The target is an anti-sigma factor antagonist from an unclassified Micromonospora, possibly a single domain of the protein, with the sequence: MRDSGDRFAVAMDVRDHVVELRPVGEIDIATVSAFRAALWAAPARPVLRVDLSGVRLLSAAGVRALAAAHLRVRARGGELVLVDPEPVVARVLRVTGLHRVVPVRESGREPELLACAAA

The starting binder is a nanobody (VHH) of 118 residues: QVKLEESGGGLVQAGGSLRLSCAASGRGFSSYVMGWFRQTPGKERELVAAIHGDGINTHYADSVKGRFTISRDNAKSTVYLQMNSLKPEDTAVYYCAAFSSTSDNDYWGPGTQVTVSS

The site is largely helical, taking in target Ser33, Ala34, Arg36, Ala37, Trp40, Ala41 and Arg64, with neighboring loops and the N-terminal strand at its margins. It thus offers an aromatic ring among small alanines, together with positively charged arginines. Residues are numbered sequentially along each chain, not by an antibody scheme. All structures and changes in binding described here come from computation, not experiment.

In the starting model, the binder's CDR3 meets target Ser33, Arg36, Ala37, Trp40 and Arg64, while Val33 of CDR1 rests on target Ser33 and Ala34. The framework also takes part, with binder Phe37, Arg45, Leu47 and Trp108 gathered around target Trp40 and Ala41. Each design is made from, and compared with, the best sequence so far, called the parent sequence.

In this model, replacing phenylalanine 99 with alanine and aspartate 104 with leucine appears to leave the nanobody far worse at binding. In the parent's CDR3, Phe99 lies against target Ser33, Arg36, Ala37 and Trp40, and Asp104 forms a salt bridge with target Arg64. The variant cannot be placed reliably. Losing either the broad ring or the charge pair could be responsible, and this design does not separate them.

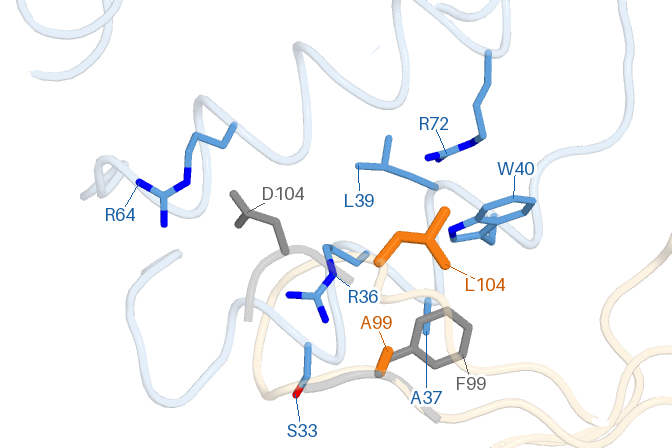
Phenylalanine 99 to alanine and aspartate 104 to leucine on the parent's pose, with old side chains gray, new ones orange and target residues, including Arg36, Trp40 and Arg64, blue. Each close-up shows one of several predicted models, with close polar atoms joined by dashes; some don't hold up in repeat predictions, and the text doesn't count them.

As a variant of the parent sequence, serine 103 to glutamate is predicted to be about as effective a binder. Both residues hydrogen-bond to target Arg36 through the CDR3 backbone, which probably explains why the side chain matters little here. The replacement is not kept.

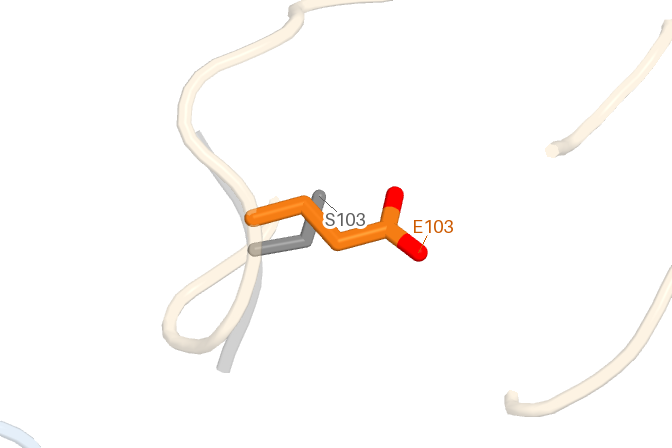
Serine 103 to glutamate, with no target residue near enough to be drawn.

The computed outcome of phenylalanine 99 to arginine is a large loss of binding. The ring's packing along the target helix gives way to a complex with no dependable arrangement. A flexible, positive side chain is plausibly a poor substitute for a flat nonpolar one, especially beside target Arg36.

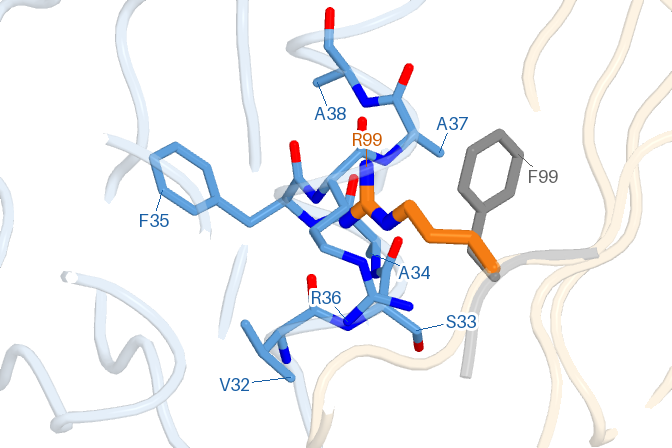
Phenylalanine 99 to arginine, laid onto the parent's pose beside target residues Val32 to Ala38.

For serine 100 to glutamate, the predicted verdict is strongly unfavorable. Ser100 of CDR3 makes a backbone hydrogen bond to target Arg36, whereas the variant finds no convincing position. Although an acid might seem suited to a neighboring arginine, the loop may not accommodate the longer side chain.

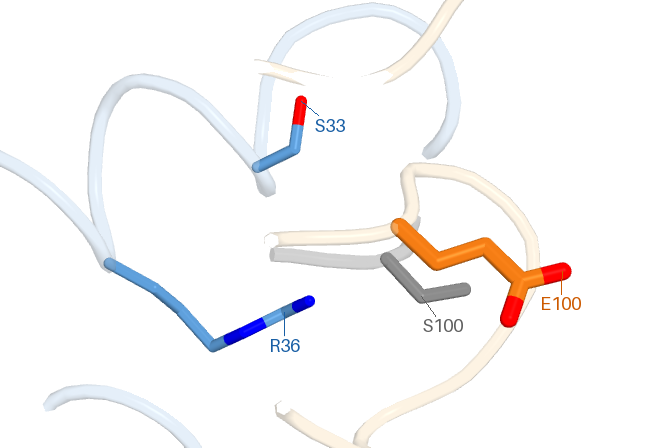
Serine 100 to glutamate, with target Ser33 and Arg36.

With serine 101 to arginine, modelled binding decreases. This CDR3 serine only grazes target Ile29, Val32 and Ser33, yet the arginine variant has no reliable pose. Such light contacts do not explain the loss, though added bulk or an altered loop shape might.

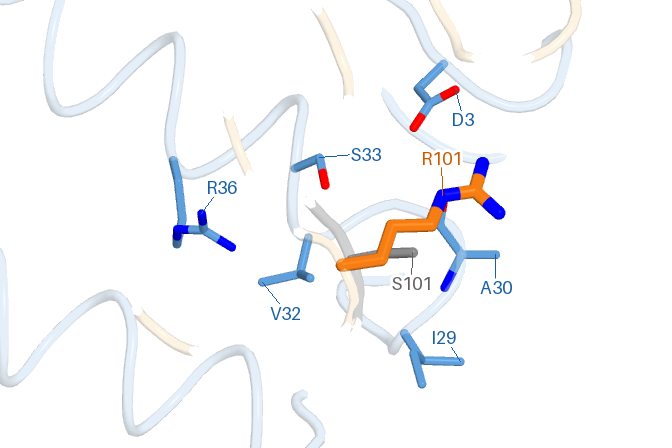
Serine 101 to arginine, with target residues including Ile29, Val32, Ser33 and Arg36.

Changing histidine 52 to valine appears, in the model, to make the nanobody better at binding. His52 of CDR2 has no consistent contact with the target, while Val52 packs against target Asp3 in the N-terminal strand. The compact, branched side chain may fit this edge of the site more closely than the imidazole does. This design becomes the parent sequence.

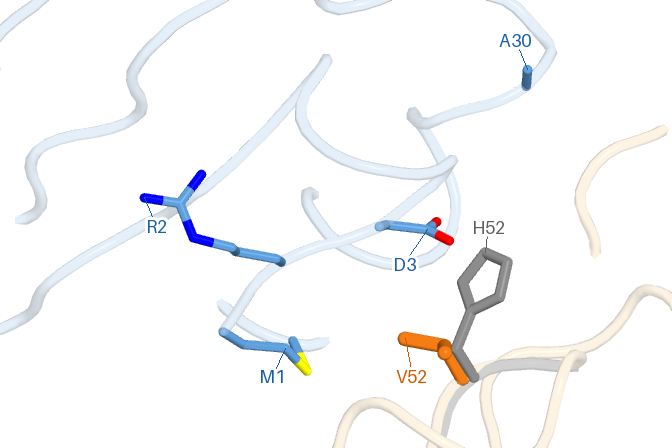
Histidine 52 to valine, with target Met1, Arg2, Asp3 and Ala30.

The design combining serine 103 to aspartate with asparagine 105 to histidine is predicted to be a stronger binder. Binder position 103 gives up its backbone hydrogen bond to target Arg36, and position 105, previously only brushing that arginine, gains one. Elsewhere in CDR3, Phe99 and Asp104 gain backbone hydrogen bonds to target Ser33 and Arg36 respectively, and Asp106 now packs against target Trp40. This suggests that the loop as a whole settles more favorably, although neither replacement can be credited alone. Both join Val52 in the parent sequence.

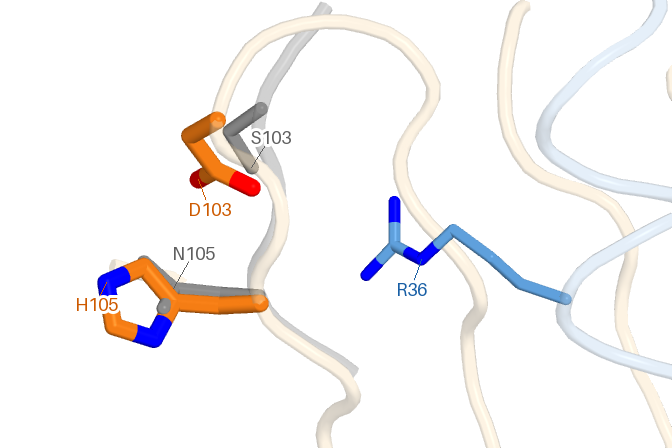
Serine 103 to aspartate and asparagine 105 to histidine, with target Arg36.

The expected result of asparagine 57 to aspartate is a large loss of engagement. Asn57 of CDR2 rests against target Arg2, but with aspartate the binder cannot be docked with confidence. The contacts do not account for this, since a negative charge would ordinarily complement arginine. The two side chains are nearly the same size, so the neutral amide may be what matters.

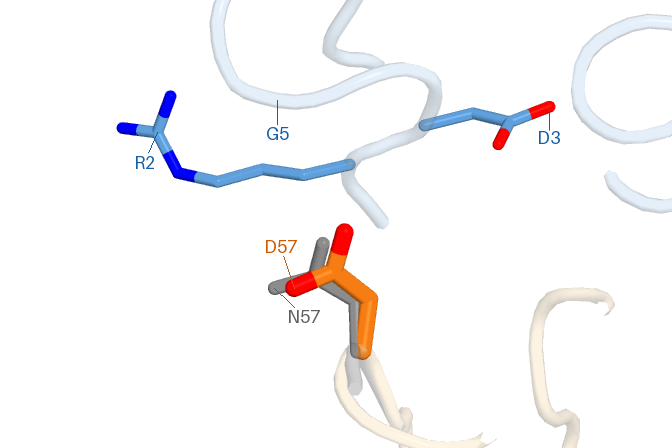
Asparagine 57 to aspartate, laid onto the parent's pose near target Arg2, Asp3 and Gly5.

For threonine 102 to asparagine, the computed verdict is favorable. Thr102 of CDR3 makes only glancing contact with target Ile29, Asn102 has no persistent contact, and binder His105 loses its backbone hydrogen bond to target Arg36. The contacts therefore offer no explanation, although asparagine's tolerance of turn conformations could suit the loop. Asn102 is carried forward into the parent sequence.

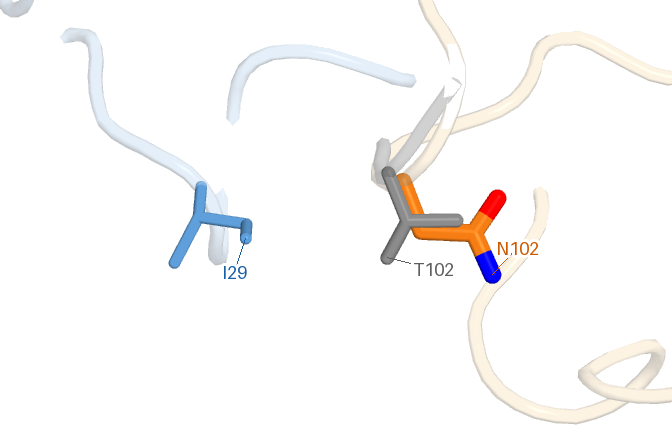
Threonine 102 to asparagine, with target Ile29.

Predicted binding falls sharply on changing phenylalanine 99 to histidine. Binder Phe99 packs against target Ser33, Arg36, Ala37 and Trp40 and bonds to that serine through its backbone, whereas His99 keeps only the tryptophan contact. The binder shifts, bringing its Val33 and Ala97 onto target Trp40 and its Val52 onto target Ser33. Meanwhile its Val33 loses a hydrogen bond to target Ser33 and contact with target Ala34, and its Glu44 leaves target Pro43. A smaller, more polar ring apparently cannot hold the same register on the helix.

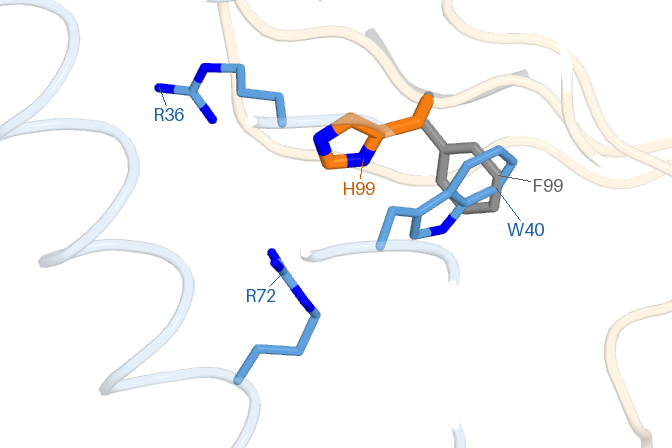
Phenylalanine 99 to histidine, with the parent laid onto the new pose near target Arg36, Trp40 and Arg72.

In this model, asparagine 57 to aspartate together with serine 100 to valine leaves the nanobody far worse at binding. In the parent, Asn57 contacts target Arg2, and Ser100 now only skims target Val32, Ser33 and Arg36. No trustworthy pose emerges for the variant. Aspartate 57 alone is very damaging in an earlier parent, so the valine's share cannot be judged.

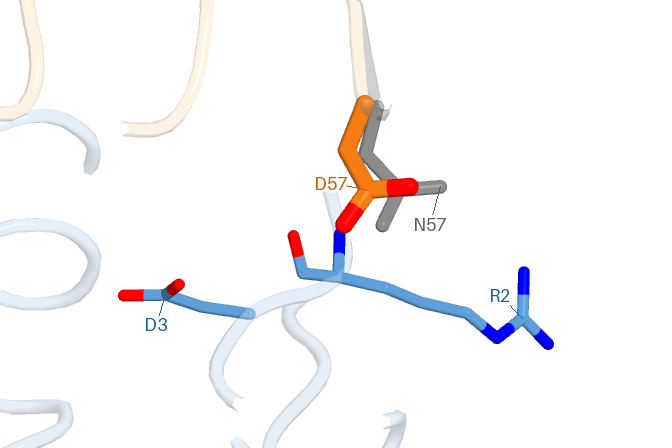
Asparagine 57 to aspartate in the double variant, laid onto the parent's pose near target Arg2 and Asp3.

As a variant of the parent sequence, serine 100 to leucine is a weaker binder in the prediction. In place of serine's slight contacts, Leu100 makes backbone hydrogen bonds to target Ser33 and Arg36. Binder Ser101 gains contacts with target Ile29 and Ser33, and binder Asp103 a backbone bond to target Arg36. However, binder Val33 loses its hydrogen bond to target Ser33, and framework Phe37 and Glu44 lose their packing on target Ala41 and Pro43. Local gains in CDR3 seem to come at the expense of the wider interface.

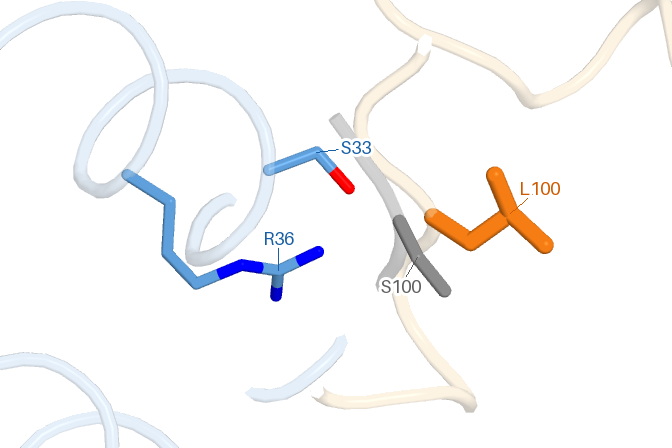
Serine 100 to leucine, with target Ser33 and Arg36.

The modelled outcome of serine 100 to arginine is a large loss. Where serine lightly touches target Val32, Ser33 and Arg36, arginine leaves the binder without a credible placement. Repulsion from target Arg36 may contribute, but glutamate also fares very badly here, which points to poor tolerance of long, charged side chains of either sign.

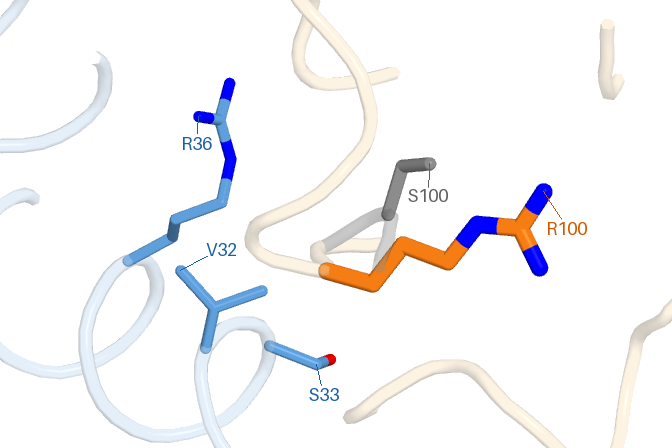
Serine 100 to arginine, laid onto the parent's pose near target Val32, Ser33 and Arg36.

For tyrosine 32 to histidine with aspartate 106 to asparagine, the predicted verdict is strongly unfavorable. Tyr32 of CDR1 scarcely meets target Ser33, but Asp106 of CDR3 forms a salt bridge with target Arg36 and both hydrogen-bonds to and packs against target Trp40. The variant's position is unresolved. Removing the salt bridge is the likelier cause, though the two replacements are not tested separately.

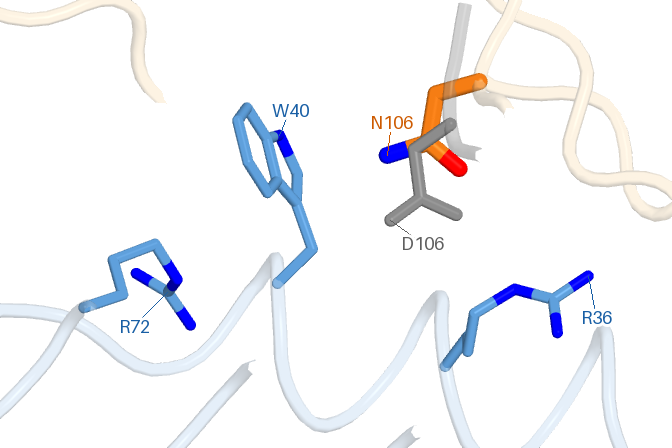
Aspartate 106 to asparagine, with target Arg36, Trp40 and Arg72.

With serine 101 to valine, computed binding drops steeply. The serine's marginal contacts with target Ile29, Val32 and Ser33 give way to an uncertain pose. Since arginine is also unfavorable here, the position may need a small residue, and branching close to the backbone may be especially awkward.

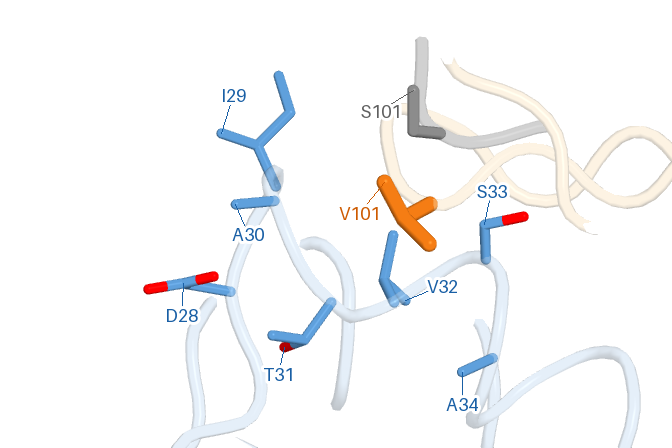
Serine 101 to valine, laid onto the parent's pose beside target residues Asp28 to Ala34.

Changing serine 101 to threonine and histidine 105 to aspartate appears, in the model, to make binding far worse. Neither original residue has much contact, Ser101 lying near target Ile29, Val32 and Ser33 and His105 near target Arg36, yet the variant adopts no dependable pose. Threonine branches as valine does, which suggests a shared difficulty, but the new charge at position 105 could equally be responsible.

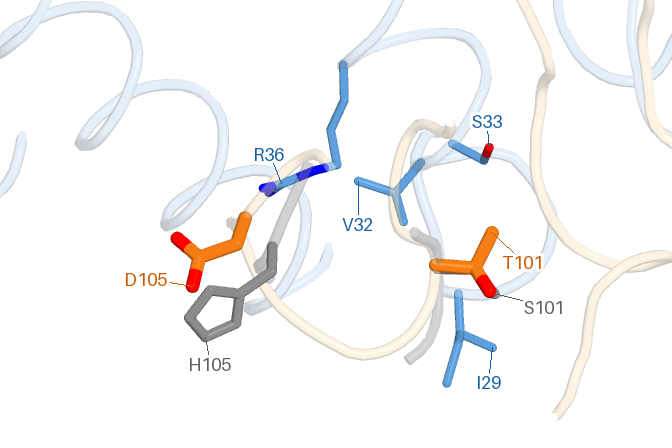
Serine 101 to threonine and histidine 105 to aspartate, laid onto the parent's pose near target Ile29, Val32, Ser33 and Arg36.

The design changing serine 100 to alanine is expected to be a weaker binder than its parent. Like leucine, alanine turns faint contacts into backbone hydrogen bonds with target Ser33 and Arg36, and binder Ser101 gains one to target Ser33. Binder Val33 and Asp104, however, lose theirs to target Ser33 and Arg36. Bulk alone therefore cannot explain the preference for serine, whose hydroxyl may help to shape the loop.

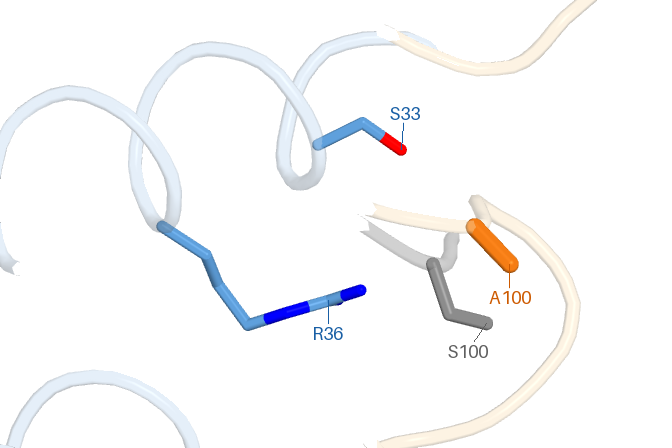
Serine 100 to alanine, with target Ser33 and Arg36.

The predicted outcome of aspartate 104 to arginine is a large loss of binding. Binder Asp104 packs against target Arg64, forms a salt bridge with it, and bonds through its backbone to target Arg36. The variant cannot be positioned with any certainty, most plausibly because an attractive charge pair becomes a repulsive one.

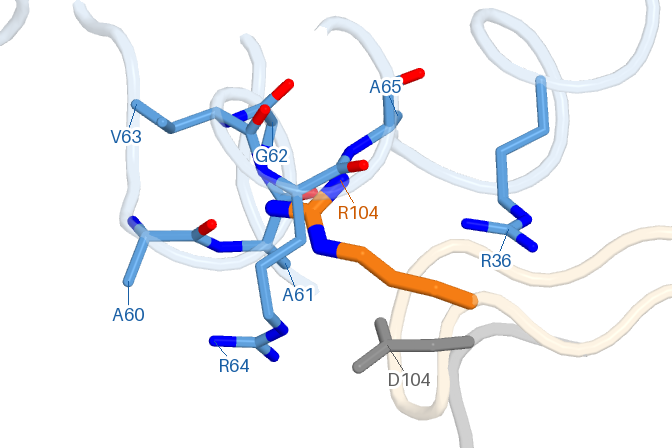
Aspartate 104 to arginine, laid onto the parent's pose near target Arg36 and Ala60 to Ala65.

The best design overall carries histidine 52 to valine, threonine 102 to asparagine, serine 103 to aspartate and asparagine 105 to histidine. It is predicted to bind far better than the starting nanobody, although confidence in its modelled interface is only moderate. Its sequence is: QVKLEESGGGLVQAGGSLRLSCAASGRGFSSYVMGWFRQTPGKERELVAAIVGDGINTHYADSVKGRFTISRDNAKSTVYLQMNSLKPEDTAVYYCAAFSSNDDHDYWGPGTQVTVSS

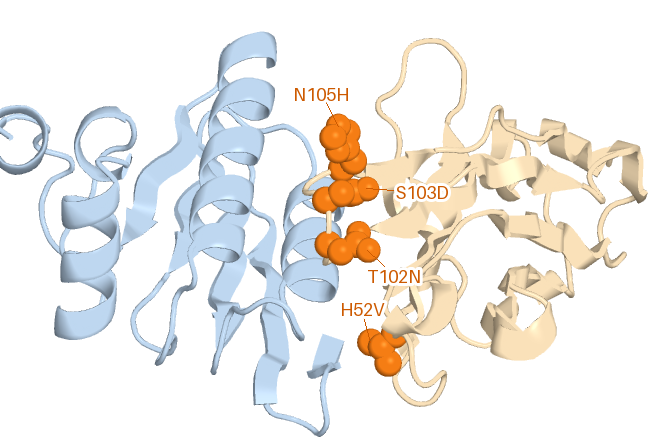
The whole final complex, with the target pale blue, the binder pale orange and the side chains that differ from the start as orange spheres.

Against this target, the predictions favor a binder with phenylalanine at position 99, lying along the helix from target Ser33 to Trp40, and aspartates at 104 and 106, paired with target Arg64 and Arg36. Binder Val33 and the framework residues Phe37, Leu47 and Trp108 supply the surrounding nonpolar packing, though none of them is varied here. At the target's N-terminal strand, the favored CDR2 has a compact valine at 52, against target Met1 and Asp3, and a neutral asparagine at 57, against target Arg2.

The predictions also favor keeping the binder's serines at 100 and 101 despite their sparse contacts, while the room for improvement in CDR3 lies at 102 and in the pair 103 and 105, probably through loop conformation. They argue against a smaller or more polar residue at 99, a positive charge at 104, and acids at 57 or 100, even though each lies beside a target arginine. Extra hydrogen bonds from CDR3 bring no predicted benefit in the designs where the binder also loses its CDR1 hydrogen bond to the helix.